Scientist: The target is a phosphate ABC transporter substrate-binding protein from Alteromonadaceae: MFLIALVGVGVSVQAQESTPSNPDSLVVVVSTKNAIDTLDKKQLIDIFMGRFKSFPNGDFVTPIDYFAGSPQRKEFYELLVGKSERKINAYWSRLLFSGRATPPEKASSVPDIIQMMREDVNVLAYINASKVTKEMKIVYRFE

The starting nanobody, numbered sequentially along its chain, is: QVQLQESGGGLVQPGGSLRLSCAASGTTYTIKNAGWYRQAPGKERELVASITARGRINYAESVEGRFTISRDNVKNTLYLQMNSLKPEDTAMYYCRDANTGSWGQGTQVTVSS

This is the structural model for those sequences.
């Protein structure tokens, strides 16, 4: 157990505000069969917010989202663009009505993501690091 | 192994239409995650339209509203309906099956008065 300022009371407990509270961080993954090995944050923003329809190598991408209300979706967009899920939903509602972009495809669960990746080598998904399978590779780590 | 054969290209006047087909053949493979690309002389090959295994469709901005991709799972065929063709659409058009990485040999589309 640990402390920050510390000393005077003989108790050495200190919370660090910048330390992640969840060691099972989100990662962004593709199939091991996909040629892409890494993506940077700007590329992920461009893909997940509908600005780019392809990976950097020119292959079309299938971005995956969880349904609204999932903890993973809330955390992902906070990490990616600093926006609440409500603001992300509003963003997509505007783009859909204008016809300018197609939102990411929805997955109901990690098993559904695994199945989608087996069907489509170009799936780009996010999951907790503890859920990564040997059929996946990590292309981006938050934190 | 998958063989992809494009057809339906040709010479057409501006404003005209063409329908490209891409027949997938071989053993038991069914085309699912696929797209159309094009390459004009002196340019890089670019994505024109894509359709995923679950039916999600995307188009390049330059063709949105004019081109329509579709897939017939019974015939194992991918289509590209091209309407309101422009000289800028002149290119060799390629079908790609993303899961196998296979390309067709291409079909030429030429839009010229």
């Amino acid at each position: 157990m640990f402390l920050i300022a510390l000393v005077g009371v003989g108790v050495s407990v200190q919370a660090q505000e910048s330390t992640p509270s969840n060691p099972d961080s989100l990662v962004v993954v593709v199939s091991t069969k996909n040629a892409i090995d890494t993506l940077d944050k700007k590329q992920l923003i461009d893909i997940f917010m509908g600005r780019f329809k392809s990976f950097p190598n020119g292959d079309f991408v299938t971005p995956i989202d969880y349904f609204a209300g999932s903890p993973q979706r809330k955390e992902f967009y906070e990490l990616l663009v600093g926006k609440s899920e409500r603001k992300i939903n509003a963003y997509w509602s505007r783009l859909l009505f204008s016809g300018r972009a197609t939102p990411p495809e929805k997955a109901s669960s990690v098993p559904d993501i695994i199945q989608m990746m087996r069907e489509d080598v170009n799936v780009l998904a996010y999951i907790n690091a503890s859920k990564v399978t040997k059929e996946m590779k990590i292309v981006y780590r938050f934190e | 192994q998958v063989q992809l054969q494009e057809s339906g290209g040709g010479l057409v006047q501006p404003g005209g239409s063409l329908r490209l087909s891409c027949a997938a053949s071989g053993t038991t493979y069914t085309i699912k995650n696929a797209g159309w690309y094009r390459q004009a002389p002196g340019k890089e090959r670019e994505l024109v339209a894509s359709i995923t295994a679950r039916g999600r469709i995307n188009y390049a901005e330059s063709v949105e509203g004019r081109f329509t991709i579709s897939r017939d799972n019974v015939k194992n065929t991918l289509y590209l309906q091209m309407n309101s063709l422009k000289p800028e659409d002149t290119a060799m058009y390629y079908c790609r099956d993303a899961n196998t990485g296979s390309w067709g040999q291409g079909t030429q589309v030429t839009v010229s008065s």

Colleague: Every structure and every effect on binding here is a computed prediction, not a measurement.

Scientist: Does binding survive A53S and R56H, both in the binder's CDR2?

Colleague: No, it is predicted to weaken sharply. Originally, A53 rests against target E119, while R56 lies along target P63 and T102 and hydrogen-bonds to the backbone of T102 and P103. The mutant has no reliable pose, and neither mutation can be blamed individually.

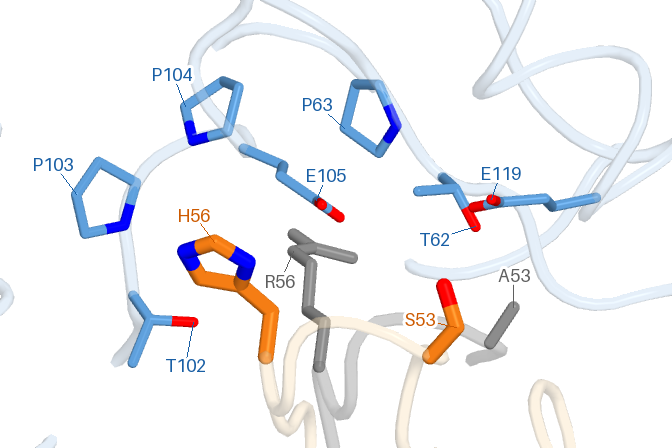
R56H and A53S near target T102, P103 and E119, with old side chains gray, new ones orange and target residues blue. These views use one predicted model apiece and draw its polar contacts as dashes; only those that persist from model to model count as bonds in the text.

Scientist: Weaker or stronger: the binder with T52S and A53S?

Colleague: Stronger, by prediction. Binder S52 keeps the threonine's contact with target T62 and adds a hydrogen bond to E105. Binder S53 hydrogen-bonds to target D120 and the backbone of E119, where alanine only touched E119. Small polar residues seem to suit this acidic patch. The pair becomes the current lead.

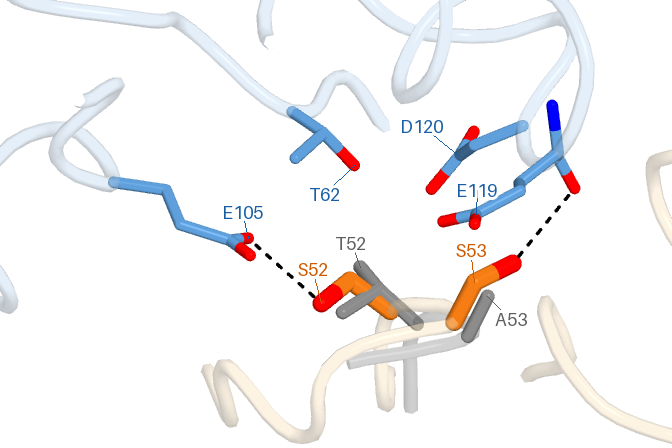
T52S and A53S with target T62, E105, E119 and D120.

Scientist: How would N33Y in CDR1 and N58K in CDR2 affect complex formation?

Colleague: It is predicted to be strongly disfavoured. Binder N33 sits against target F60 and hydrogen-bonds to D120, and binder N58 touches target K53. Tyrosine may be too bulky, or the new lysine may repel K53, but no dependable pose emerges to tell us.

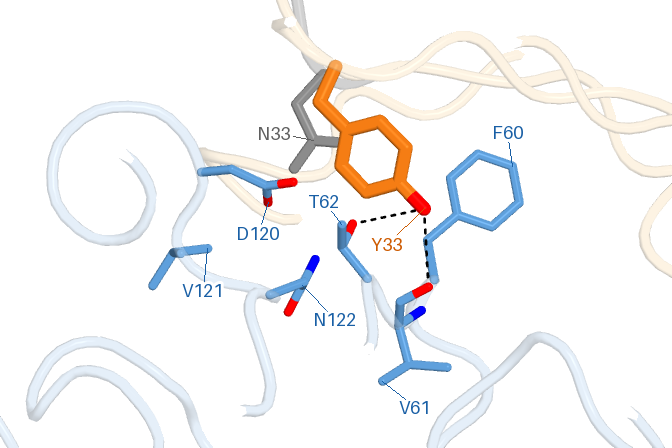
N33Y with target F60, D120 and N122.

Scientist: What do A34I in CDR1 and R54Q in CDR2 mean for target engagement?

Colleague: Probably much weaker engagement, with no settled pose. Binder A34 only grazes target F60, but R54 forms salt bridges with the helical target residues D112 and E119 and leans on M116. Losing that positive charge is a plausible cause, though the isoleucine could also contribute.

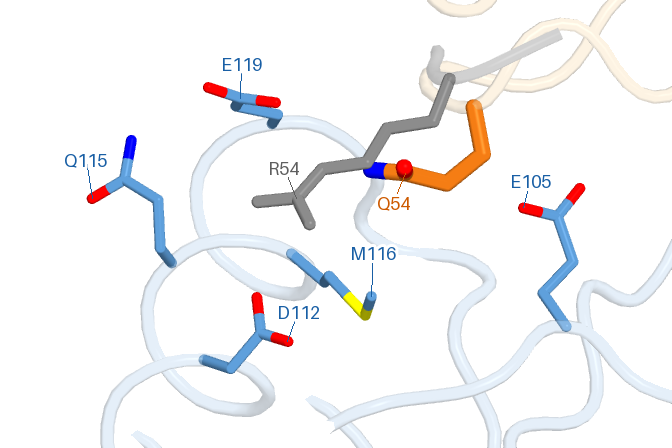
R54Q with target D112, M116 and E119.

Scientist: Does binding hold up with T30L and A34M in CDR1?

Colleague: Yes, and it is predicted to improve, so both join the current lead. Binder position 30 has no lasting target contact either way, and M34 skims target F60 as alanine did, so any benefit may be indirect. Nearby, binder N33 switches its hydrogen bond from target D120 to N122, S53 gains one to D120, and S52 loses touch with target T62.

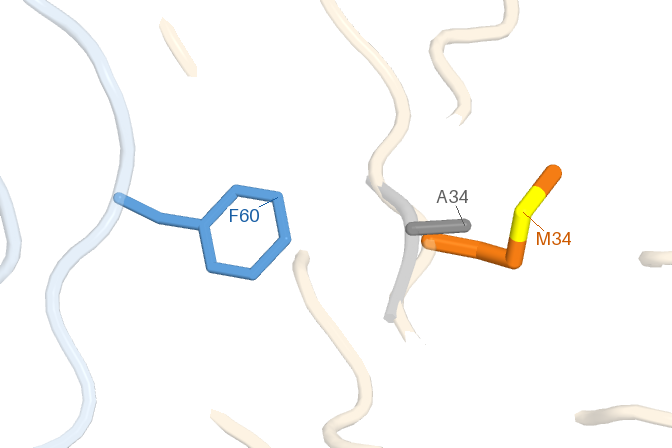
A34M beside target F60.

Scientist: Weaker or stronger with S52T and S53A, which restore the starting residues?

Colleague: Weaker, in the prediction. Binder T52 regains contact with target T62 but gives up the hydrogen bond to E105. Binder A53 loses the bonds to target E119 and D120, and N33 swings back to D120. This supports the serines as a pair, and they stay.

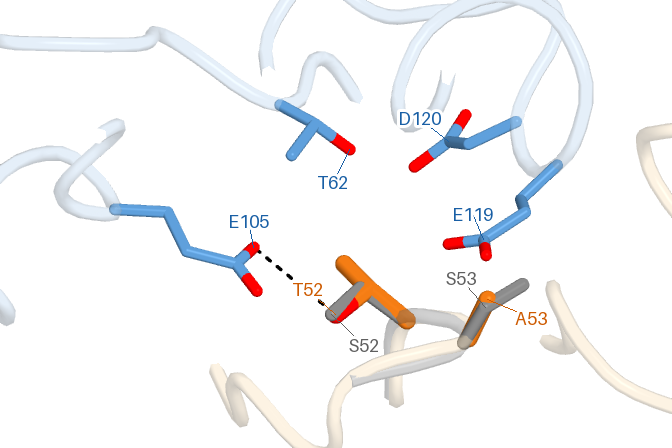
S52T and S53A with target T62, E105, E119 and D120.

Scientist: What happens to complex formation with N33K and S52L?

Colleague: It is predicted to be heavily disfavoured, and the binder cannot be placed with confidence. In the current lead, N33 hydrogen-bonds to target N122, and S52 to target E105. Leucine's side chain cannot make such a bond, and lysine is much longer than asparagine, so either could spoil the fit.

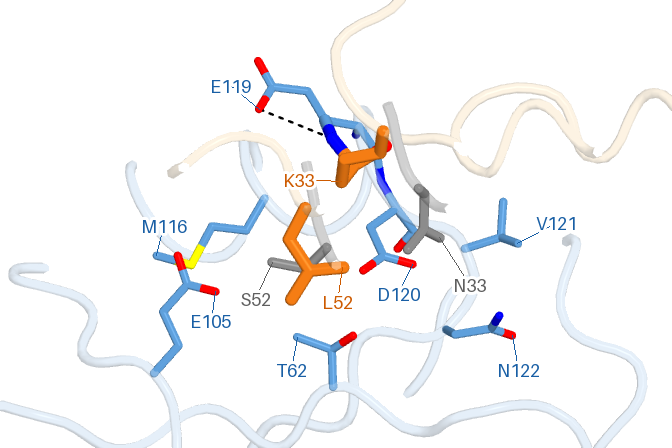
N33K and S52L with target E105, D120 and N122.

Scientist: How does engagement respond to I57V and Y59F in CDR2?

Colleague: Probably no real change. Binder residue 57 hydrogen-bonds to target T102 through its backbone, which valine does too. Binder residue 59 only brushes target K53, with or without its hydroxyl. Neither trimmed group seems important, and the current lead stands.

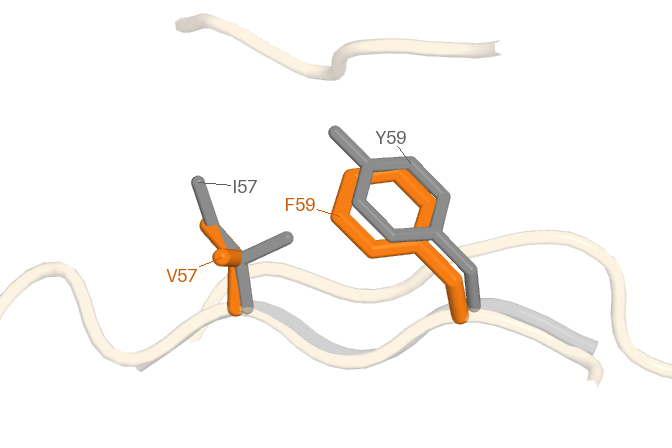
I57V and Y59F, with no target residue close enough to be drawn.

Scientist: Does binding survive S53N intact?

Colleague: No, it is predicted to weaken. Binder S53 bonds to the backbone of target E119 and to D120, whereas asparagine bonds only to E119. Binder N33 again leaves target N122 for D120. Being polar is apparently not enough here, and serine's short reach may matter, so it stays.

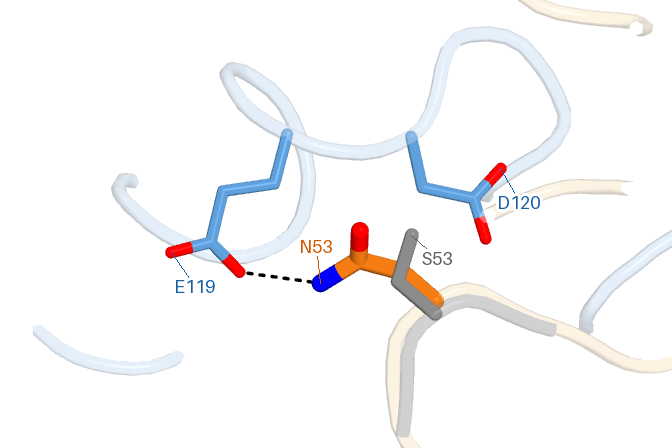
S53N with target E119 and D120.

Scientist: Weaker or stronger: the binder with S50M in CDR2?

Colleague: Predicted weaker, so it is not kept. Methionine touches target F60 just as serine does, but other contacts disappear: binder Y37's hydrogen bond to the backbone of target G58, binder I57's to target T102, and binder R56's contact with target P63. The larger side chain may push the surfaces apart.

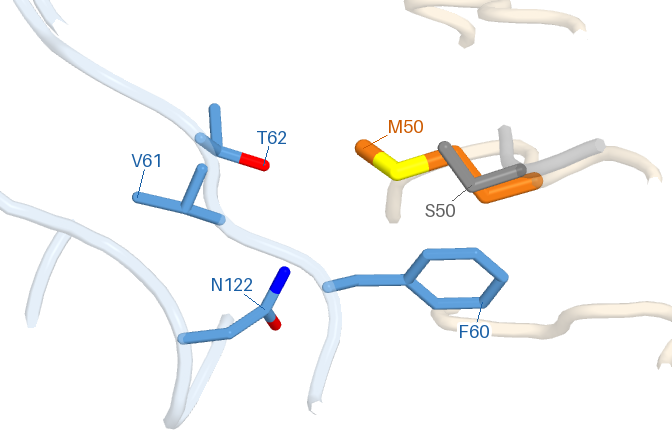
S50M with target F60, V61 and T62.

Scientist: How does complex formation fare with R56W in CDR2 and R96Y in CDR3?

Colleague: It is predicted to be strongly disfavoured, and the binder docks differently. Binder W56 leaves the target's T102 and P103 for S108, P111, D112 and Q115. Binder Y96 loses the arginine's salt bridge to target D59 and finds no stable partner. The new contacts evidently do not compensate, though either mutation could drive the shift.

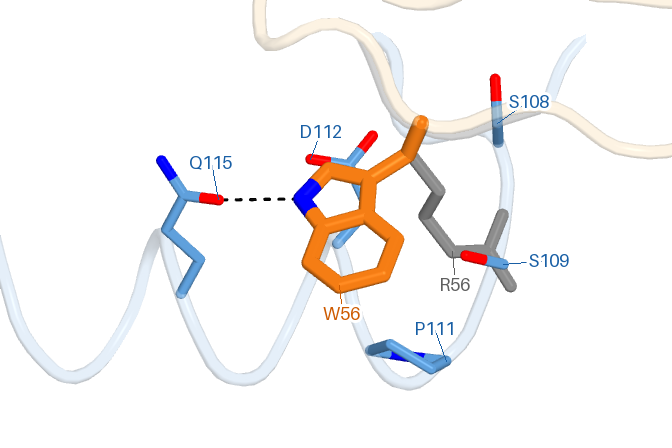
R56W with target S108, P111, D112 and Q115, with the old binder laid onto the new pose.

Scientist: What is the consequence of G35D in CDR1 for engagement?

Colleague: Probably far weaker engagement, with no trustworthy pose. Binder G35 lies just within reach of target F60. Aspartate would put bulk and negative charge beside that hydrophobic ring, which may crowd it or disturb the nanobody's own packing.

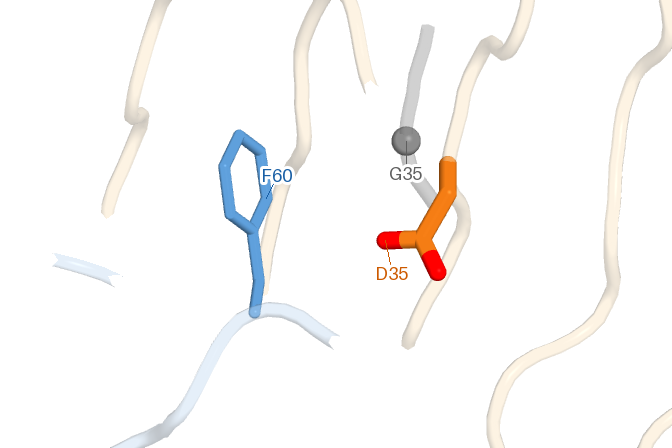
G35D beside target F60.

Scientist: Does binding survive R56H on its own?

Colleague: Yes, and the prediction improves, making this mutant the current lead. Binder H56 keeps the hydrogen bond to the backbone of target P103 and the contact with E105, but releases P63 and T102. Binder I57 also loses its bond to target T102, S53 its bond to target E119, and R54 its contact with target E105. These losses do not explain the gain. The same mutation fared very poorly alongside A53S in the starting binder, so its effect seems to depend on the surrounding sequence.

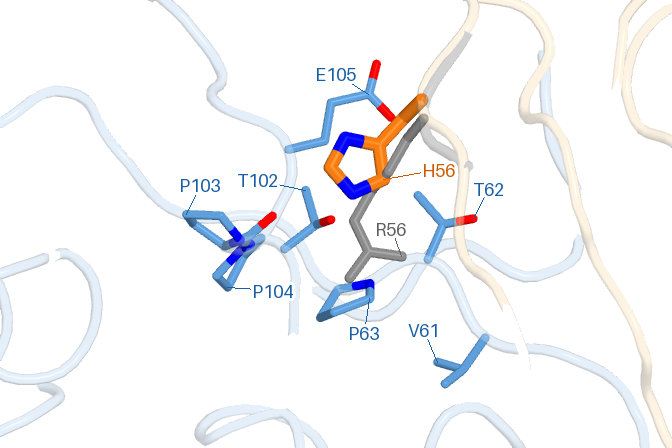
R56H with target P63, T102, P103 and E105.

Scientist: Weaker or stronger with S53T and R54S?

Colleague: Predicted to be much weaker, without a credible pose. Serine cannot replace binder R54's salt bridges to target D112 and E119, and threonine's extra methyl may disturb position 53's bonds to target D120. Both mutants lacking R54 do badly, although each carries a second mutation.

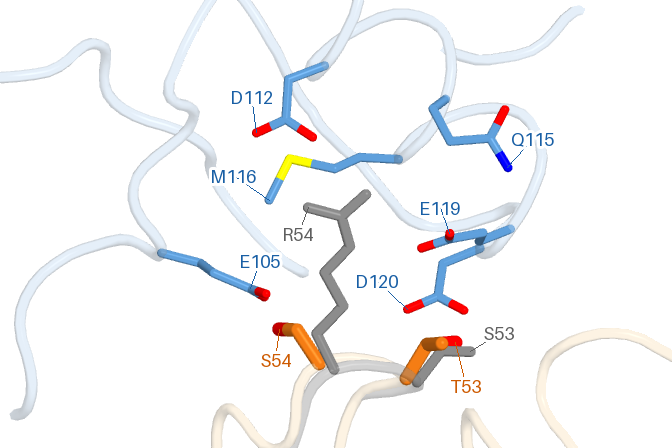
R54S and S53T with target D112, E119 and D120, with the mutant laid onto the earlier design's pose.

Scientist: And complex formation with S53N and N58R?

Colleague: It is predicted to be strongly disfavoured. Binder N53 again trades target D120 for E119, and N33 returns from target N122 to D120. Binder R58 adds a hydrogen bond to the backbone of target V61, and binder Y59 one to target K53, but the arginine sits against that positively charged lysine. Repulsion may add to the cost already seen with S53N.

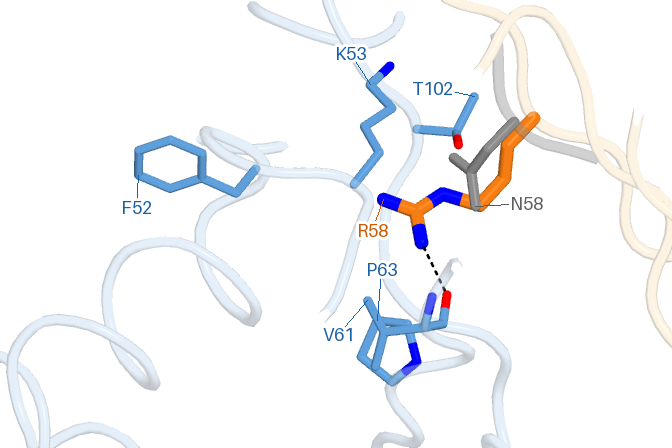
N58R with target K53, V61 and P63.

Scientist: Which design comes out best overall?

Colleague: The one carrying T30L, A34M, T52S, A53S and R56H. It is predicted to bind far better than the start, with a confidently modelled interface: QVQLQESGGGLVQPGGSLRLSCAASGTTYLIKNMGWYRQAPGKERELVASISSRGHINYAESVEGRFTISRDNVKNTLYLQMNSLKPEDTAMYYCRDANTGSWGQGTQVTVSS

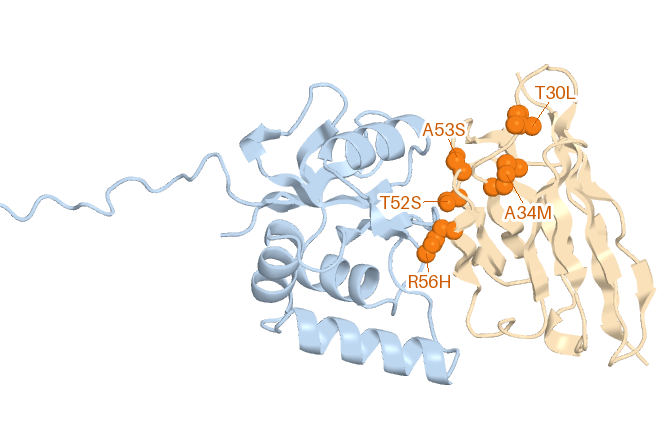
The final complex, with the target pale blue, the binder pale orange and side chains that differ from the start as orange spheres.

Scientist: So what does this target want from a binder?

Colleague: The predictions favour a close fit around target F60, supplied by binder N33, Y37, L47, S50 and A98, with positions 35 and 50 kept small. They favour serines at binder 52 and 53 to hydrogen-bond with target E105 and D120. The best design also keeps binder R54 against target D112 and E119, R96 against target D59, and N99 bonded to the backbone of target E119 and V121, though none of these is changed alone. At binder 56, histidine bonding to the backbone of target P103 is favoured in this sequence context, as is the pair L30 and M34.

The predictions argue against aspartate at binder 35, methionine at 50 and asparagine at 53. With less certainty, since the mutations come in pairs, they also discourage larger residues at 33 and 52, losing the arginine at 54 or 96, and placing a positive charge at binder 58 beside target K53.